# Nanobody mutations at the surface of a pentapeptide repeat protein

Target, a pentapeptide repeat protein from Candidatus Collierbacteria: MVFQTIKDKIFSSPELKGETFKEIKFQSCKFASEEIKFSSFSDCVIDTCDFTTVKMSSVNFENTVFSECKLSWINFSQAQIKNCKFIHCIMEGDTFEKNKLVSIDFSGSNLSSSVFINCDLSNADFTRCDLKRGVFDHSKLIQTILNEADISGTSFENCKVQKTALDIDGFISFGLSKGFVLSKD

Starting nanobody (VHH): QVQLVESGGGLVQAGGSLKVSCAASGRPVSSLETAWFRQAPGKEREFVSGIDIDGSTSYADSVKGRFTISRDNTKNTVSLQMDSLKPEDTAVYYCAANELEEDESGYYQKEIYWGQGTQVTVSS

Backbone model:
């Protein structure tokens, strides 16, 4: 499949309202501090783009890969995200509320201080994520993968935990946060 | 489901006025973020004006000061009053809406709903 490539473009808000982006590769583009409304991204590749503090409402992402993007301080609660990957992205301070994020791939991303309230994160992949000071509240973590994630100071209050994967270091980190100590041999 | 039907388009002379309306069904318009877009022949669809759930309004620079968006919760409509019309305003005007609705499991689902459009033609 041949992608139309948009490279080094600085988008303004009028260019991000009522738009349907399909099968486009965005490379090194800037969306920072703009507003995206009534728009969709499907089958897109978004590489090394800056979305920092973008305001989103009525935005759909489907079958789209974000790679090496700056996506900090964004409220995703008014975005629909389906079959997407956020690989090695900077996503500090993001908010997800009542989002369906089944099987979402966040591998290697910095999600420190990010909040997931009432989200479905079943089968979500947080492998090698920075989740320091994150909050998972009333969220479904069924078969969610937290291998090699930094969960220092991360809250999991009122979550549905079932077959949620932690590696040995993750189990230790969680236990220590609850006041347990690791007993020596 | 939300359905949107635009009305009020027509032919008007430059400098004139026209009001287009968008009737929503399936949900109260007060629970919707709504917006007007337009598409001239051979051009991309562009944002014209929007009104958020809290009533906050926004306008494209090209229409600011000439167009006024309003919402009538009793009639369940969103209207766009267009004054000082120019030939450049000739386009099909589309109403769009989005709602935060929960599915049966309590998670937000979003779909963007579009009307079929109403033609506005401004003659010189």

Numbering is sequential along each chain, not by an antibody scheme. All structures and binding outcomes here were computed, not measured.

The site crossed several target strands and loops. Target F38 lay among binder framework and CDR residues, with target K37 and S58 nearby. The binder's CDR3 continued over target S77 to Q80 and on to the K98 and K100 loop.

## From the F38 patch to the lysine loop

The first mutant combined D52T and I112T. In CDR2, D52 had formed a salt bridge with target K37, while CDR3's I112 had rested against target F38 and S58. The pair was annotated as affinity-reducing in the prediction. No reliable pose emerged. Losing either the charge or the nonpolar bulk could have been responsible.

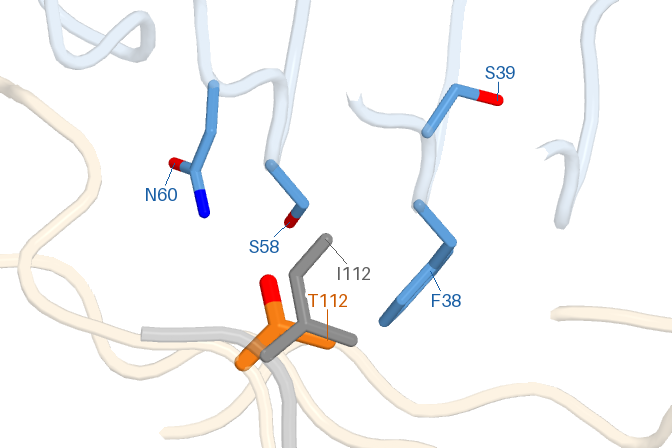
I112T laid onto the earlier pose near target F38 and S58, with the old side chain gray, the new one orange and target residues blue. Throughout, dashed lines are the polar contacts of just the one model drawn; the description keeps to bonds found in a majority of the models.

N98L and Y107M both changed CDR3. N98 had touched target F38 and hydrogen-bonded to target S58, and Y107 had covered target K98, K100 and N118 to D120. Predicted affinity fell sharply relative to the baseline, the best design so far. The complex was too uncertain to show which mutation mattered.

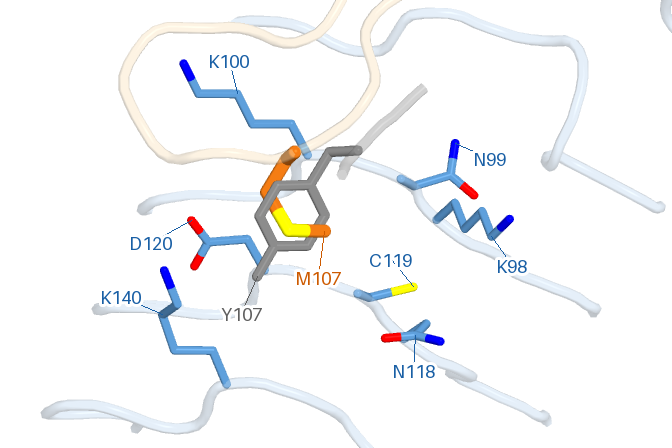
Y107M beside target K98, K100 and N118 to D120.

L100F and E102G replaced a CDR3 leucine lying against target Q78 and a glutamate paired with target K98. The computed verdict was detrimental. The binder could not be placed reliably, leaving the lost charge, a looser loop and the bulkier ring all as possible causes.

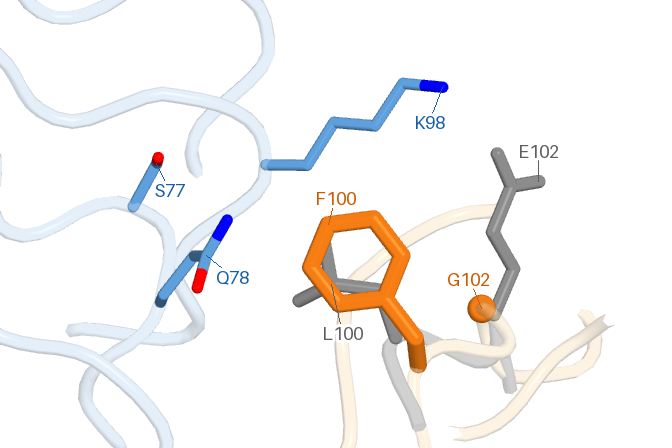
L100F and E102G with target S77, Q78 and K98.

K110I replaced a CDR3 lysine that had touched target Q78 and A79 and hydrogen-bonded to the target S77 backbone. It was predicted to enhance affinity and became the baseline. I110 packed against target S58 and Q78 to Q80, with a backbone hydrogen bond to Q80. Binder Y108 also reached target S77, while Y107 left target N118. A branched nonpolar side chain probably fitted this uncharged stretch more snugly than flexible lysine.

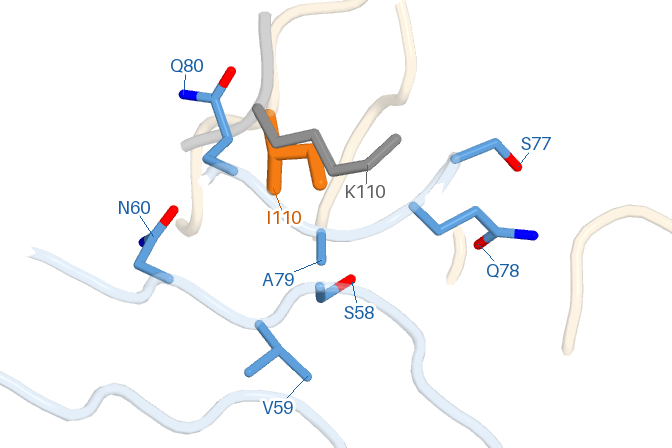
K110I among target S58, N60 and S77 to Q80.

## Around target K37 and K98

E33N and D52E altered both binder residues paired with target K37. E33, in CDR1, had also touched target F38 and hydrogen-bonded to target S57 and S58. Modelled affinity dropped below the baseline. E52 kept its salt bridge, but N33 only grazed target F38 and Q78, suggesting that E33's polar contacts had gone unreplaced.

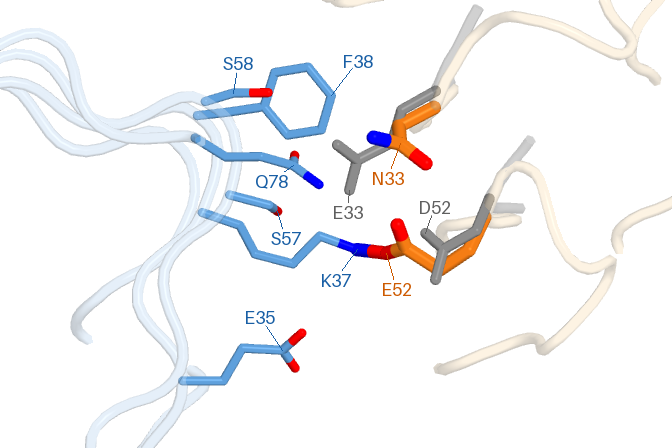
E33N and D52E around target K37, F38, S57 and S58.

D103N and I112L changed CDR3's partner for target K100 and the isoleucine on target F38 and S58. The prediction judged this mutant detrimental. N103 found no stable partner, and L112 retained only F38. Binder E33 lost its bond to target S58, Y107 left target K100, and D52 neared the like-charged target E35. The cost may have been spread across these changes.

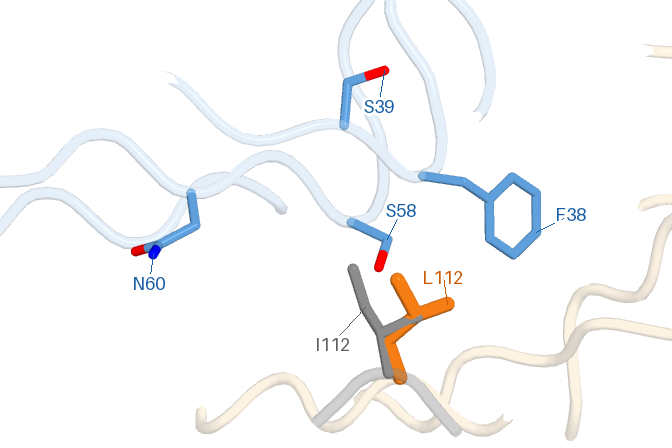
I112L near target F38, S39, S58 and N60.

E33Q and Y107W came next. E33 had engaged target K37, F38, S57 and S58, and Y107 had lain on target K98, K100, C119 and D120. The computed annotation was strongly affinity-reducing. Without a dependable pose, the contacts offered no explanation.

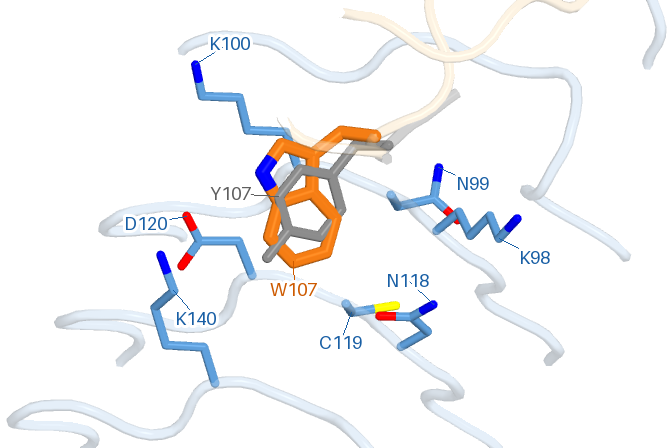
Y107W beside target K98, K100, C119 and D120.

N98A was paired with Y108R in CDR3. N98 had contacted target F38 and S58, while Y108 had touched target S77, E97 and K98, bonding backbone to backbone with K98. Predicted affinity rose, and both mutations entered the baseline. A98 kept only the F38 contact. R108 preserved the backbone pairing and hydrogen-bonded to the backbones of target S77 and E97, despite the nearby positive charge of K98. Those bonds, reduced crowding at binder position 98, or both may have helped.

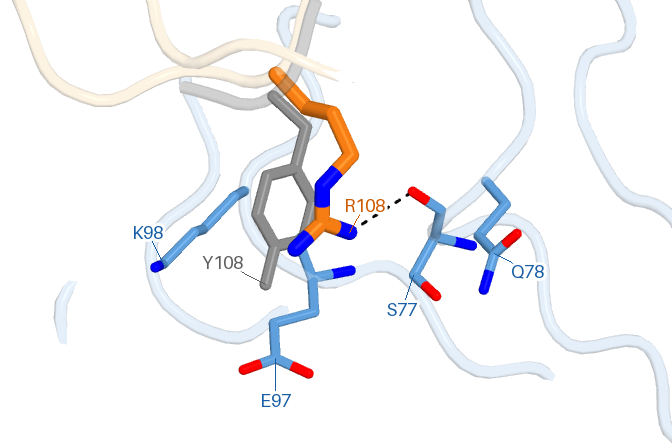
Y108R with target S77, Q78, E97 and K98.

D52E and A97G lengthened the acid paired with target K37 and trimmed a CDR3 residue that had merely brushed target F38. The modelled effect was inconsequential, and neither was kept. E52 held the salt bridge, though close to acidic target E35, and G97 remained peripheral. Either acid apparently could reach K37.

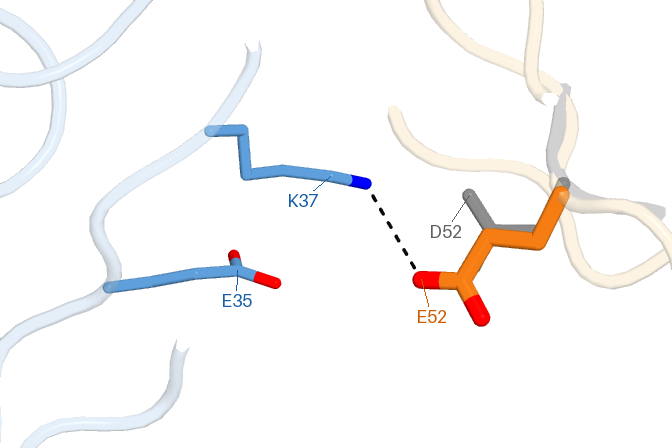
D52E with target E35 and K37.

E102D shortened the CDR3 acid paired with target K98. It was predicted to be affinity-neutral, so the baseline stood. D102 made the same salt bridge, presumably because the flexible lysine accommodated either length.

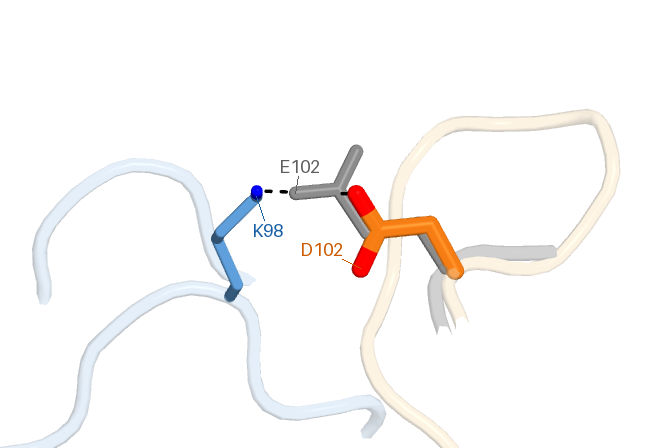
E102D beside target K98.

E33N and E102D were then combined. E33 had still engaged target K37, F38, S57 and S58, and E102 had paired with target K98. Computed affinity increased, making this mutant the baseline. D102 retained its bridge, while N33 hydrogen-bonded to target S58 and Q78. Since E102D alone had been neutral, the gain pointed to E33N in this setting. The earlier E33N mutant had lacked these bonds, and the intervening N98A may have made room for them.

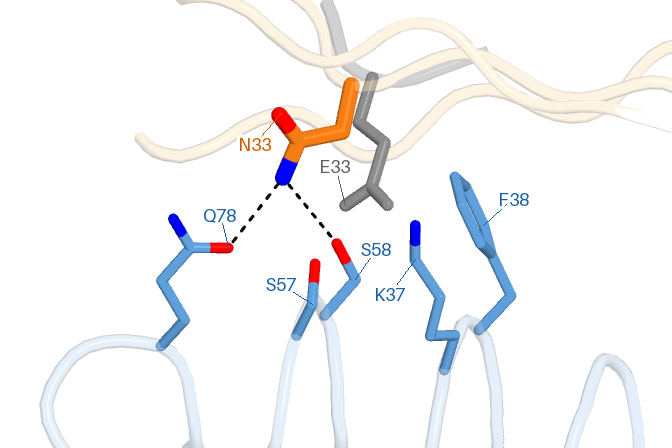
E33N among target K37, F38, S58 and Q78.

## The space beside target F38 and S58

A98N restored the original CDR3 residue where alanine had rested on target F38. The predicted verdict was strongly detrimental. N98 touched F38 and regained its hydrogen bond to target S58, but binder N33 lost its own bond to that serine. The two asparagines seemed to compete for space or for one partner.

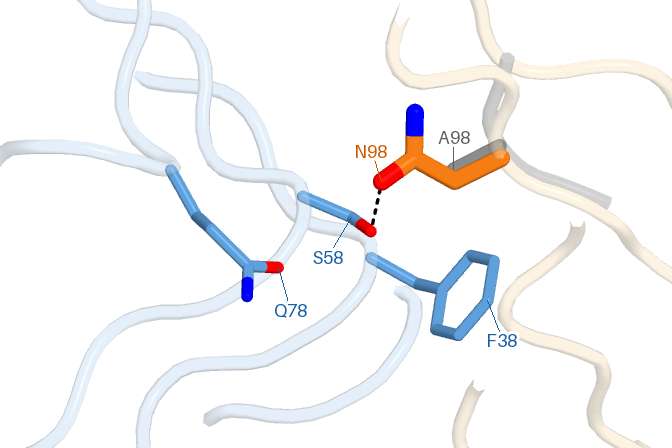
A98N near target F38, S58 and Q78.

A98I put a larger nonpolar side chain at the same contact with target F38. The model marked it as strongly affinity-reducing. I98 only skimmed target S58, binder N33 lost both hydrogen bonds, and binder A35 came off F38. New contacts from F47 to target G18 and from I110 to target N60 did not compensate. Together with A98N, this suggested little room here, whatever the polarity.

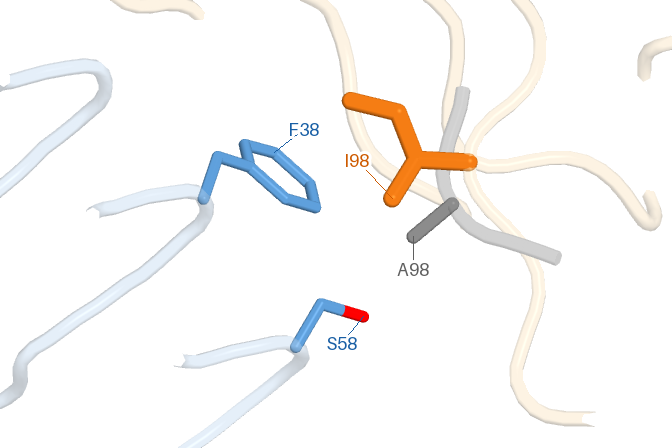
A98I with target F38 and S58.

## The CDR3 contacts and the CDR2 edge

N33V and R108D were made together. N33 had bonded to target S58 and Q78, and R108 to the backbones of target S77 and K98. Expected affinity fell far below the baseline. V33 touched target F38 but had no polar side chain to offer. D108 kept the backbone pairing and gained a salt bridge with K98, yet lost S77. Binder L100 also left target Q78, while Y107 regained target N118. The lost contacts probably outweighed the better charge match, though neither mutation was isolated.

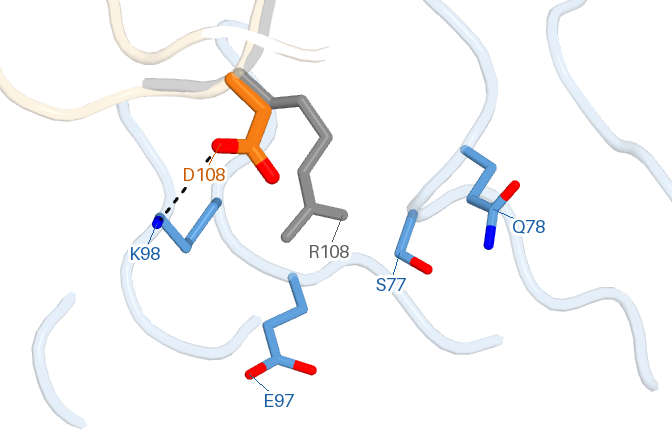
R108D among target S77, Q78, E97 and K98.

I110S replaced the isoleucine lying across target S58 and Q78 to Q80. It was computed to be detrimental. S110 kept the backbone hydrogen bond to Q80 but none of the packing, supporting the inference that isoleucine's side chain mattered.

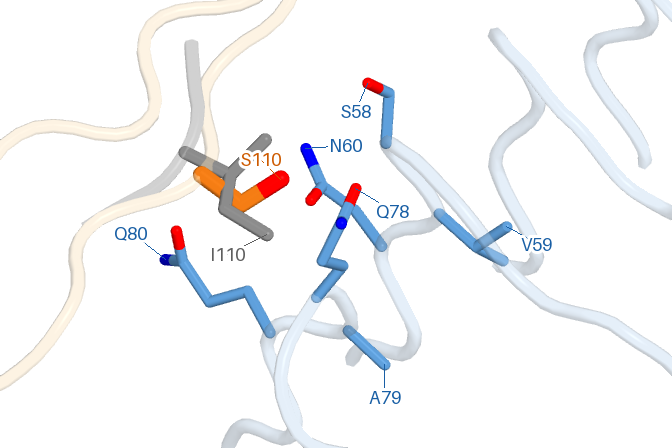
I110S near target S58 and Q78 to Q80.

S58D changed the binder's own S58, a CDR2 residue in marginal contact with target K37. The predicted annotation was affinity-neutral, and it was not retained. D58 formed salt bridges with target K17 and K37 but approached target E35. Repulsion and the cost of shedding water may have cancelled the attraction.

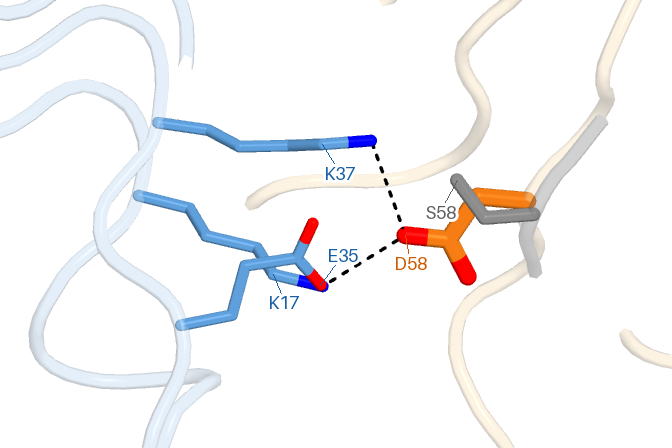
Binder S58D with target K17, E35 and K37.

Y107G removed the CDR3 ring that had covered target K98, C119 and D120. Modelled affinity declined relative to the baseline. G107 scarcely reached target K98 to K100, although binder S58 gained a hydrogen bond to target K37. Lost aromatic packing, perhaps with added loop flexibility, was the likely cause.

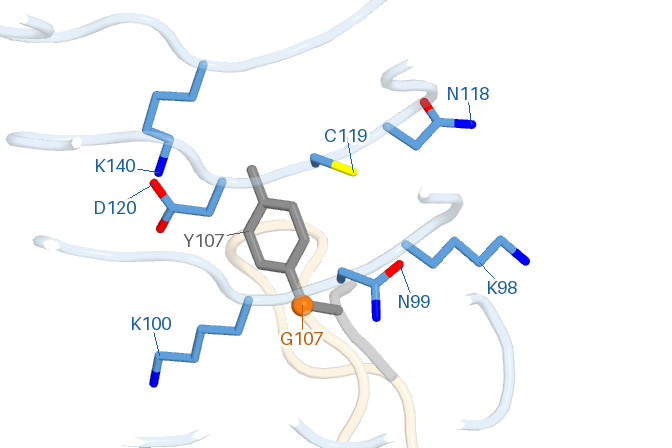
Y107G beside target K98 to K100, C119 and D120.

## What the target wanted from a binder

The best design carried E33N, N98A, E102D, Y108R and K110I. It was predicted to bind far better than the start, with a confidently modelled interface.

Its sequence: QVQLVESGGGLVQAGGSLKVSCAASGRPVSSLNTAWFRQAPGKEREFVSGIDIDGSTSYADSVKGRFTISRDNTKNTVSLQMDSLKPEDTAVYYCAAAELEDDESGYRQIEIYWGQGTQVTVSS

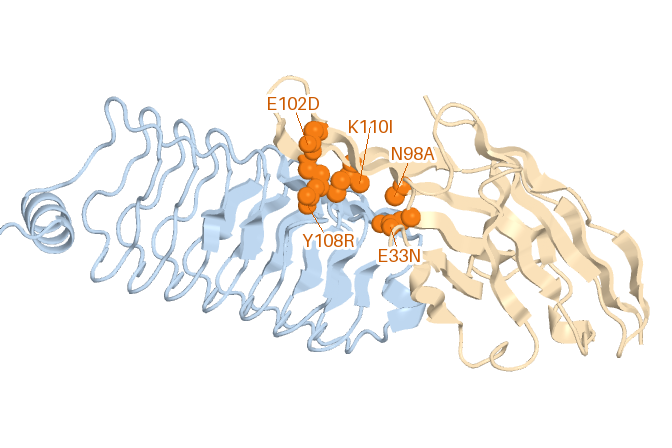
The whole final complex, with the target pale blue, the binder pale orange and side chains that differ from the start as orange spheres.

The predictions favored nonpolar cover for target F38, supplied by binder A35, F37, A96, A98 and I112, with framework F37, R45, F47 and W114 meeting target K17 or G18. They favored a small alanine at binder position 98 alongside N33, which bonded to target S58 and Q78. Along CDR3, they preferred isoleucine to lysine or serine at 110, and retained tyrosine at 107 and a backbone pairing from R108 to target K98. Binder acids at 52, 102 and 103 matched target K37, K98 and K100, with either length apparently tolerated at the first two.

The predictions argued against enlarging binder position 98 or stripping the side chains at 107 and 110. Removing those acids also looked unfavorable, though only in double mutants. An added salt bridge was no guarantee of a predicted gain when it came with a nearby like charge or with lost hydrogen bonds.